# A helical minibinder against an NlpC/P60 domain

Our starting design is a 75-residue minibinder that lays its third helix across an NlpC/P60 domain-containing protein from Bacillota, with its second and fourth helices supporting either side.

Target sequence: MDEAVARHIGIPYRHNGRGQDGLDCLGLVVSFYRSLGIEVPDGDGQPIPQDWWKHDPERYLRGILAHGKPVEGPLQPLDFVYFTLTQGVVTHGGVMVDRQRFIHVMEGHSVMVTRLGSWWQRRLAGARRLV

Starting binder: QNYKVTEILKMPPEESIKILKERIKKVDPDDEELKSQLVEAYYIAKALYNAIQRGDMNEVMEIMDAMMEFQRENQ

This is the structural model for those sequences.
Amino acid sequence: MDEAVARHIGIPYRHNGRGQDGLDCLGLVVSFYRSLGIEVPDGDGQPIPQDWWKHDPERYLRGILAHGKPVEGPLQPLDFVYFTLTQGVVTHGGVMVDRQRFIHVMEGHSVMVTRLGSWWQRRLAGARRLV
Amino acid sequence: QNYKVTEILKMPPEESIKILKERIKKVDPDDEELKSQLVEAYYIAKALYNAIQRGDMNEVMEIMDAMMEFQRENQ
Repeated sequence: MDEAVARHIGIPYRHNGRGQDGLDCLGLVVSFYRSLGIEVPDGDGQPIPQDWWKHDPERYLRGILAHGKPVEGPLQPLDFVYFTLTQGVVTHGGVMVDRQRFIHVMEGHSVMVTRLGSWWQRRLAGARRLV
Repeated sequence: QNYKVTEILKMPPEESIKILKERIKKVDPDDEELKSQLVEAYYIAKALYNAIQRGDMNEVMEIMDAMMEFQRENQ
């Protein structure tokens, strides 16, 4: 866990980024799980438009929701968390690194770990346990 | 100089977004509490700005509720 976090901290956001020169939200999730030996689908293999949420609002979830199980109880390390940040559409996600914090990346910034505070909890659309 | 995160959120959301975006880039990466507060505030400000632009007054009120809770927690 800690080594995987350290390897990803500071990687800049890049739309459709999938490497150490830049990651987007999905790219980070895929890369982070892979560094722990967990393979998850990387979308549909097509570039994601900047305004994807207007045309295909379930795009972030589609591949990941085919794997793992919904989390019904308390969040645990390695749970995938996803959030409705825009118009009730899931537009953001990350991975729990302990019971209180998640790793994620935001446009204009780099990969970071932040606390799952009250704003994130209000916007939490669900979580998946991919074990 | 450095406004408190709760005071930044009292500004118009377009100004809050600009200030918070820059503060997040400069925050001590080891100051996890402040970093988390800045990130949370940044998303609140963006959500509020976007809801206003769409004219979705129900969403604006919901976000203002979330903002007041954030401010109570981080006074």

At the centre, binder Glu40 and Tyr43 rest against target Trp119 and Trp120. Helix 2 meets target His109, while acidic binder side chains pair with target Arg101, Arg115, Arg122 and Arg123. All structures and binding effects here come from computation rather than experiment. Each variant is built on, and compared with, the best design so far, which we call the reference.

## 1. K35V and E69Q

With K35V and E69Q, the design ranks far worse. Binder Val35 still touches target Met112 but cannot make lysine's hydrogen bond to the target Val113 backbone, and Gln69 gives up a salt bridge to target Arg122. Either loss might matter here.

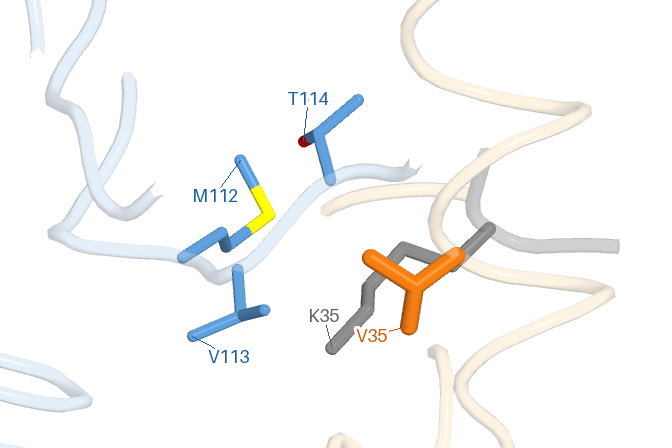
K35V beside target Met112 and Val113, with the old side chain gray, the new one orange and target residues blue. Only one of the repeated predictions is pictured each time, with dashes for its possible hydrogen bonds; a bond that most other predictions lack is treated as absent in the text.

## 2. P29L, E32V and E69Q

Combining P29L, E32V and E69Q ranks better, and all three enter the reference. In a binder loop, Leu29 begins to graze target Ile9, while Val32 forfeits the salt bridge to target Arg101. This time Gln69 lies against target Ser118 and hydrogen-bonds to target Arg122. Both original salt bridges therefore look dispensable in this combination.

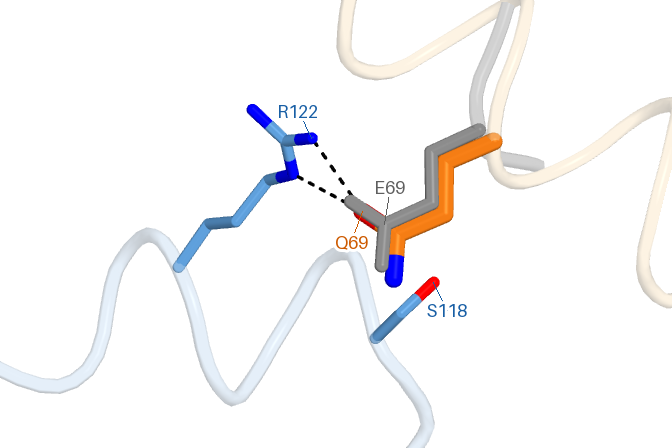
E69Q with target Ser118 and Arg122.

## 3. Y43G and N58K

Y43G with N58K ranks far worse, with no reliable placement on the target. Binder Tyr43 covers target Leu85, Met106 and both tryptophans, whereas Asn58 makes no steady contact. Glycine is the likelier culprit, since it removes that cover and tends to loosen helices.

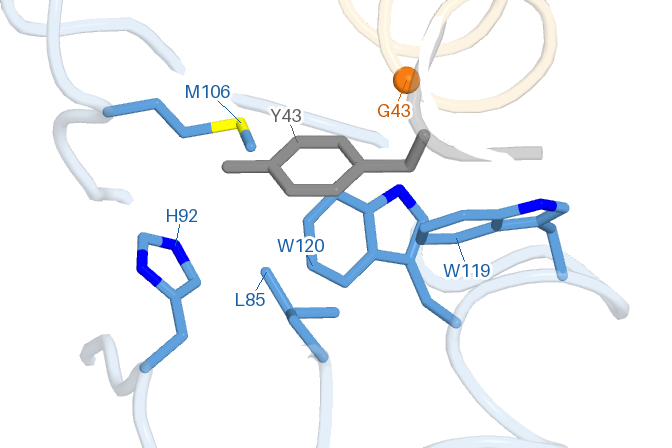
Y43G among target Leu85, Met106, Trp119 and Trp120.

## 4. L29V, E33A and Y43R

Next come L29V, E33A and Y43R, which rank far worse. The binding mode is uncertain, so we reason from the old contacts. Alanine cannot keep binder Glu33's salt bridge to target Arg115, arginine brings charge to a hydrophobic patch, and valine shortens the loop's reach.

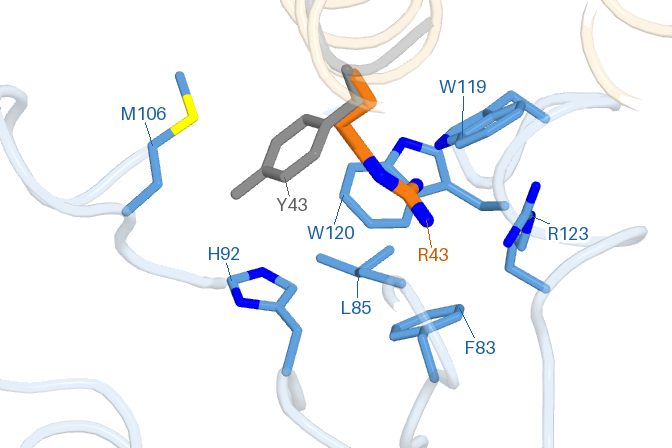
Y43R overlaid on the reference pose, near target Met106, Trp119 and Trp120.

## 5. I63L and D65N

The pair I63L and D65N ranks far worse. On helix 4, Leu63 gains contact with target Trp119, but Asn65 loses the reference's salt bridge to target Arg122. Binder Glu40 also loses its hydrogen bond to the target Trp119 backbone. The added packing apparently fails to compensate.

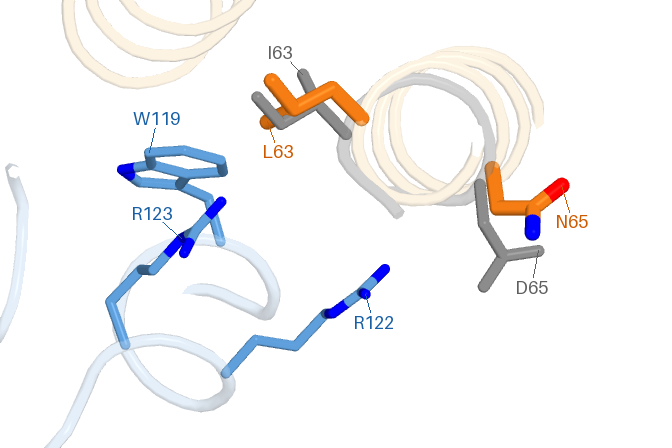
I63L and D65N beside target Trp119, Arg122 and Arg123.

## 6. I44V and D65M

A variant carrying I44V and D65M ranks far worse and cannot be placed with confidence. Valine trims a binder side chain that leans on target Trp119, and methionine removes the charge facing target Arg122. We cannot separate their effects.

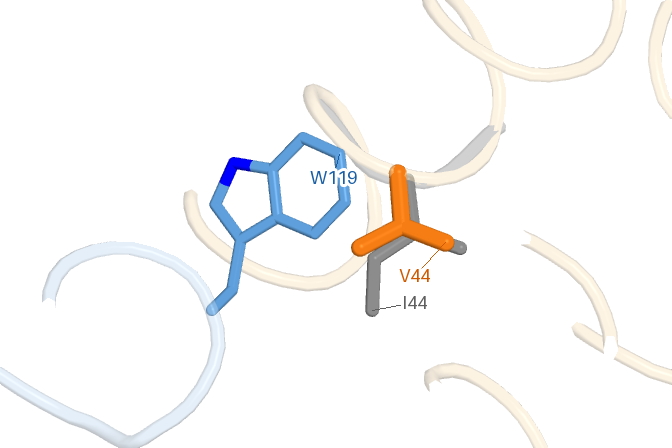
I44V overlaid on the reference pose, beside target Trp119.

## 7. L29D, S36N and I44L

Together, L29D, S36N and I44L rank far worse, leaving the complex unresolved. Binder Ser36 fits against target Thr114 and hydrogen-bonds to the target Arg115 backbone, where asparagine may be too bulky. The other replacements put charge near target Ile9 and reshape the contact with target Trp119.

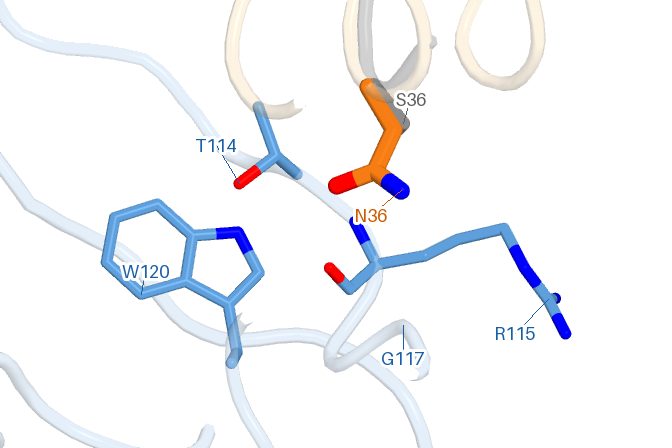
S36N overlaid on the reference pose, near target Thr114 and Arg115.

## 8. E33A and E40P

E33A plus E40P ranks far worse, and no dependable arrangement emerges. Proline cannot reproduce binder Glu40's hydrogen bond to the target backbone and probably distorts helix 3. Alanine also removes the charged partner of target Arg115.

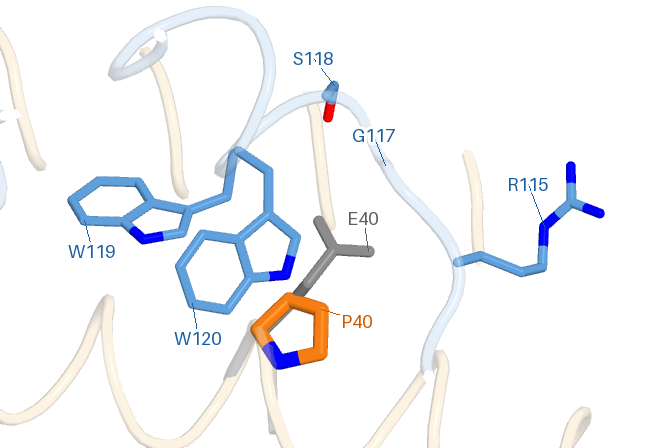
E40P overlaid on the reference pose, near target Gly117, Trp119 and Trp120.

## 9. E40N, Y42H and E62A

With E40N, Y42H and E62A, the ranking is far worse and the placement doubtful. Binder Glu40 sits at the start of a target helix, where exposed backbone amides suit a negative charge that asparagine lacks. Binder Tyr42's contacts with target Met106 and His109 may also suffer, while Glu62 has little contact to lose.

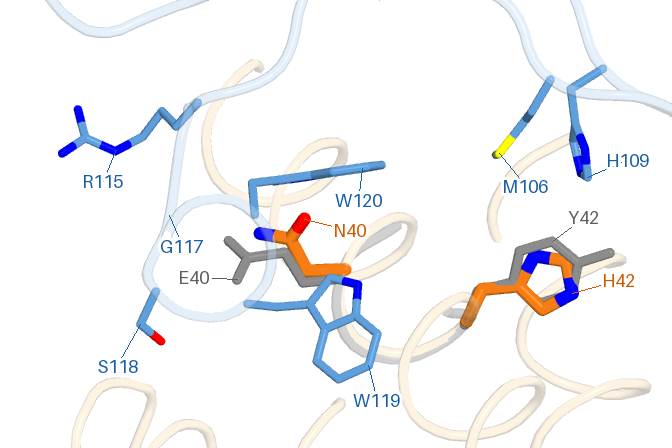
E40N and Y42H overlaid on the reference pose, near target Met106, His109 and Trp119.

## 10. S36A and E40N

Pairing S36A with E40N ranks far worse and gives no trustworthy complex. Both original binder side chains hydrogen-bond to the target backbone, so these replacements plausibly loosen two anchors on successive turns of helix 3.

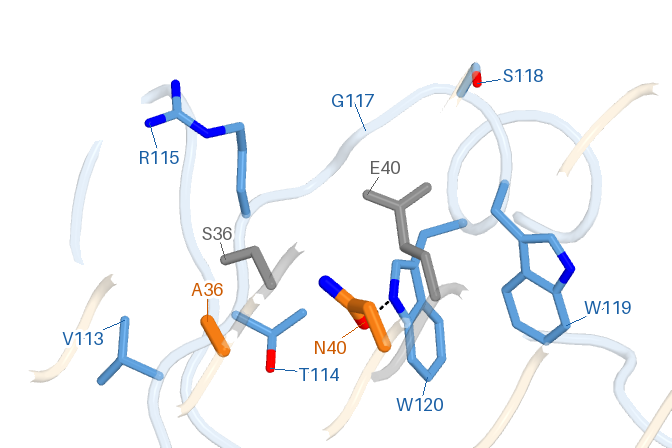
S36A and E40N with target Thr114, Arg115 and Trp119.

## 11. E40D and D65S

E40D and D65S rank far worse, with the binder's position unsettled. Aspartate keeps the charge at position 40 but is one carbon shorter, suggesting that reach matters. However, losing binder Asp65's pairing with target Arg122 could also explain the result.

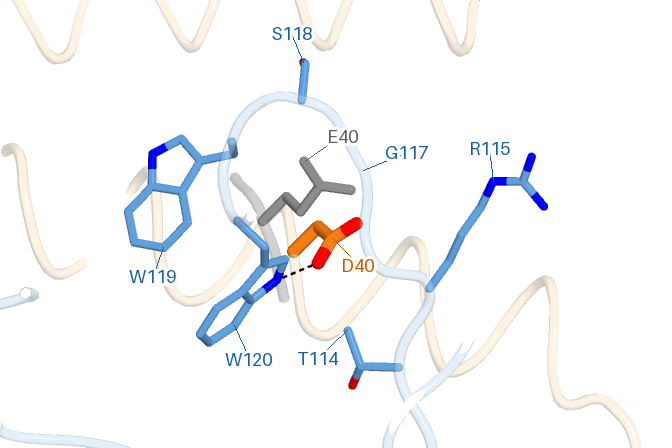
E40D beside target Gly117, Ser118 and Trp119.

## 12. E33R, E59K and E73K

Three charge reversals, E33R, E59K and E73K, rank far worse. No convincing fit is found, but repulsion is a reasonable guess, since binder position 33 faces target Arg115 and position 59 lies near target Arg123.

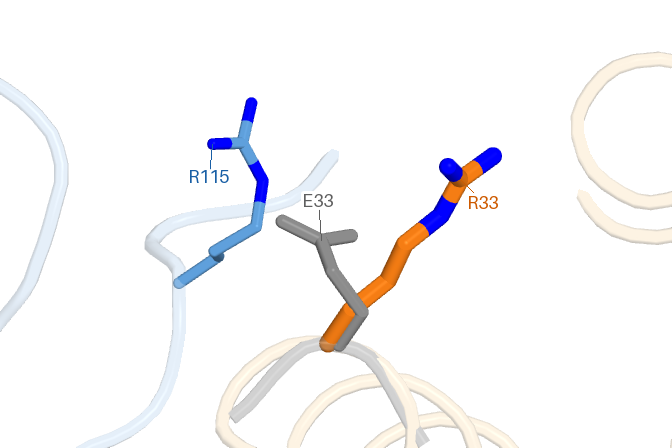
E33R overlaid on the reference pose, beside target Arg115.

## 13. E40K and Y43N

The variant with E40K and Y43N ranks far worse and has no clear binding mode. Lysine is poorly suited to the target backbone amide that binder Glu40 engages, and asparagine may be too short to cover the target tryptophans.

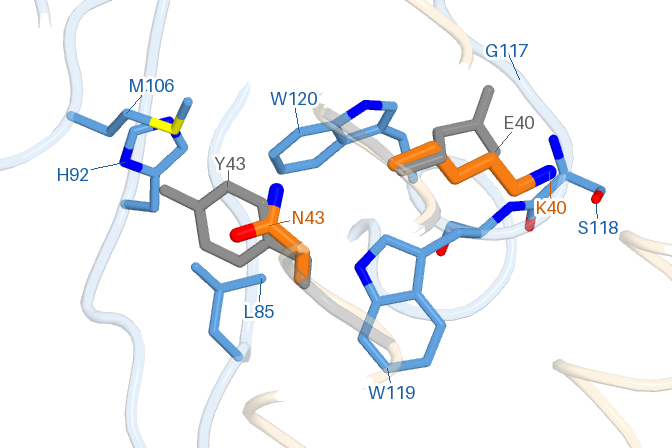
E40K and Y43N overlaid on the reference pose, near target Met106, Trp119 and Trp120.

## 14. K26E, V32E and Y43S

K26E, V32E and Y43S together rank far worse, leaving the geometry uncertain. Binder Lys26 has no steady target partner, and Glu32 restores a starting residue. Suspicion thus falls on the small serine, which would leave much of Tyr43's space empty.

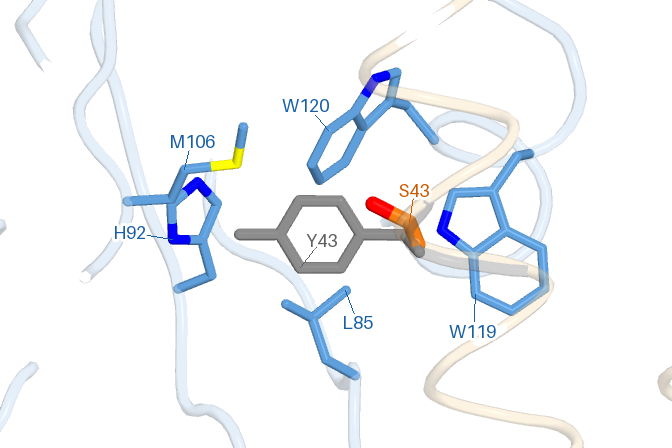
Y43S overlaid on the reference pose, near target Leu85, Trp119 and Trp120.

## 15. V5P and K35V

V5P with K35V ranks better, so both are carried forward. Binder Pro5 makes no steady target contact, so the interface does not explain any part it plays. Val35 touches target Met112, and binder Leu29 now joins it. This small hydrophobic cluster, unavailable in the first variant, may explain why K35V fares differently here.

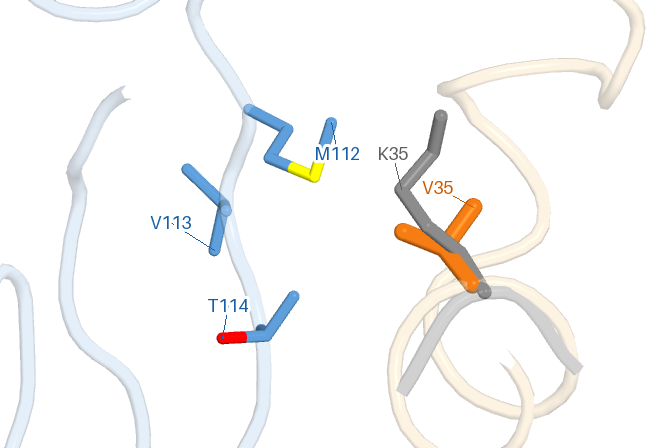
K35V with target Met112, Val113 and Thr114.

## 16. K25W, L29Y and E33Q

Introducing K25W, L29Y and E33Q ranks far worse, without a credible bound structure. Tyrosine may crowd the spot where binder Leu29 meets target Ile9 and Met112. Tryptophan adds bulk near target His109, and glutamine neutralizes the partner of target Arg115.

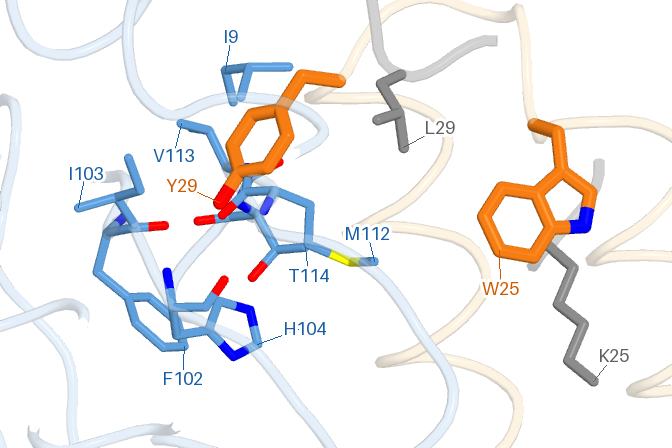
L29Y and K25W overlaid on the reference pose, near target Ile9, His104 and Met112.

## 17. E33R and D65S

E33R alongside D65S ranks far worse. Binder Arg33 puts positive charge beside target Arg115, where there was a salt bridge, and Ser65 only brushes target Arg122. That arginine loses its bridges to both binder Asp65 and Glu62, so poorer charge matching is the likely cause.

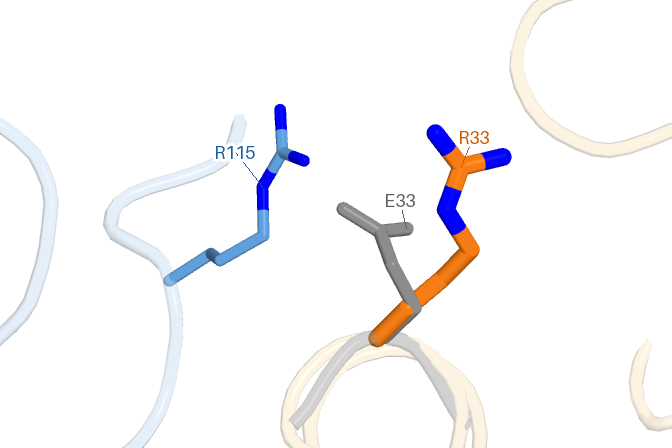
E33R beside target Arg115.

## 18. K21E and E73T

K21E and E73T leave the ranking about the same, and the reference stays. Binder position 21 loses its backbone hydrogen bond to target His109, and position 73 its bond to target Ser118. New contacts may compensate, as binder Lys25 meets that histidine and Glu40 bonds to that serine's backbone.

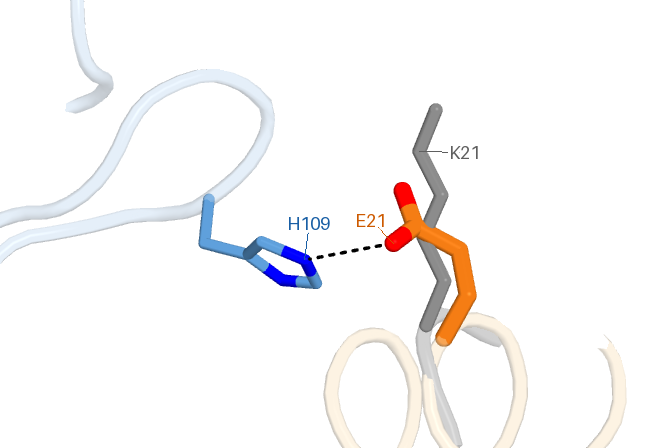
K21E beside target His109.

## 19. K21D and Y43Q

With K21D and Y43Q, the variant ranks better and becomes the reference. Binder Asp21 hydrogen-bonds to target His109, and Lys25 settles against the same residue. Gln43 gives up target Leu85 and Met106 but keeps both tryptophans, while binder Val39 gains contact with target Trp120. An aromatic ring is therefore not essential at 43. Glutamine may offer enough length without arginine's charge, though neither replacement can be credited alone.

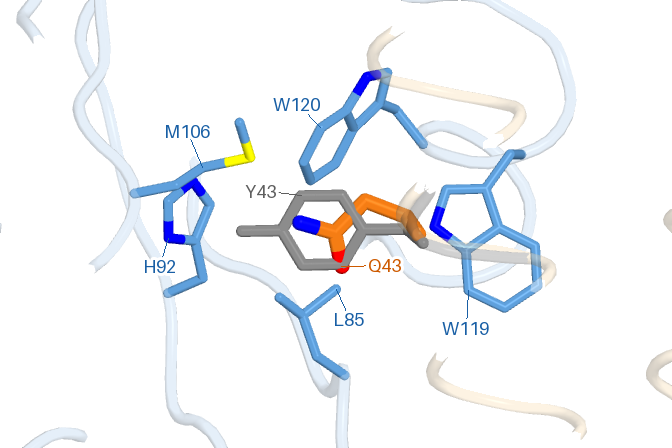
Y43Q among target Leu85, Met106, Trp119 and Trp120.

## The resulting design and what the predictions favor

Variant 19 is the best overall and ranks far better than the start. It carries V5P, K21D, P29L, E32V, K35V, Y43Q and E69Q.

Final binder: QNYKPTEILKMPPEESIKILDERIKKVDLDDVELVSQLVEAYQIAKALYNAIQRGDMNEVMEIMDAMMQFQRENQ

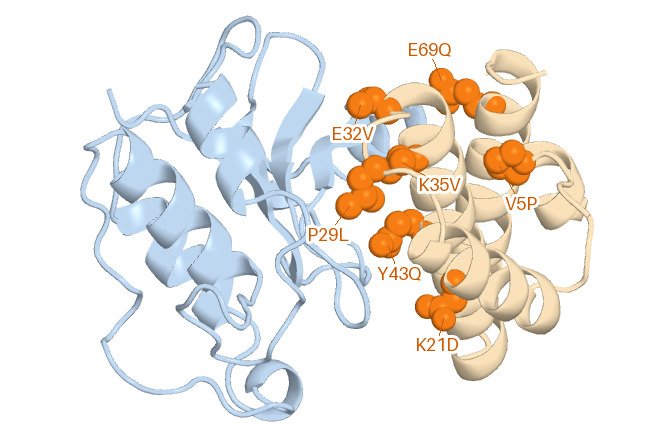
The final complex, with the target pale blue, the binder pale orange and side chains that differ from the start as orange spheres.

Because replacements always come in groups, preferences at single positions are inferences. The predictions favor a central binder helix that holds the target backbone through a small Ser36 and a full-length Glu40. Around them, binder Val39, Ile44, Ala47 and a sufficiently long, neutral residue at 43 cover the target tryptophans.

On one flank, the predictions favor hydrophobic Leu29 and Val35 together against target Met112, with a hydrogen-bond partner for target His109 at binder position 21. They also favor acidic Glu33 and Asp65 opposite target Arg115 and Arg122, although binder positions 32 and 69 can be neutral. The changes to avoid are positive charges facing the target arginines, loss of the acids at 33, 40 or 65, and a short side chain or arginine at 43.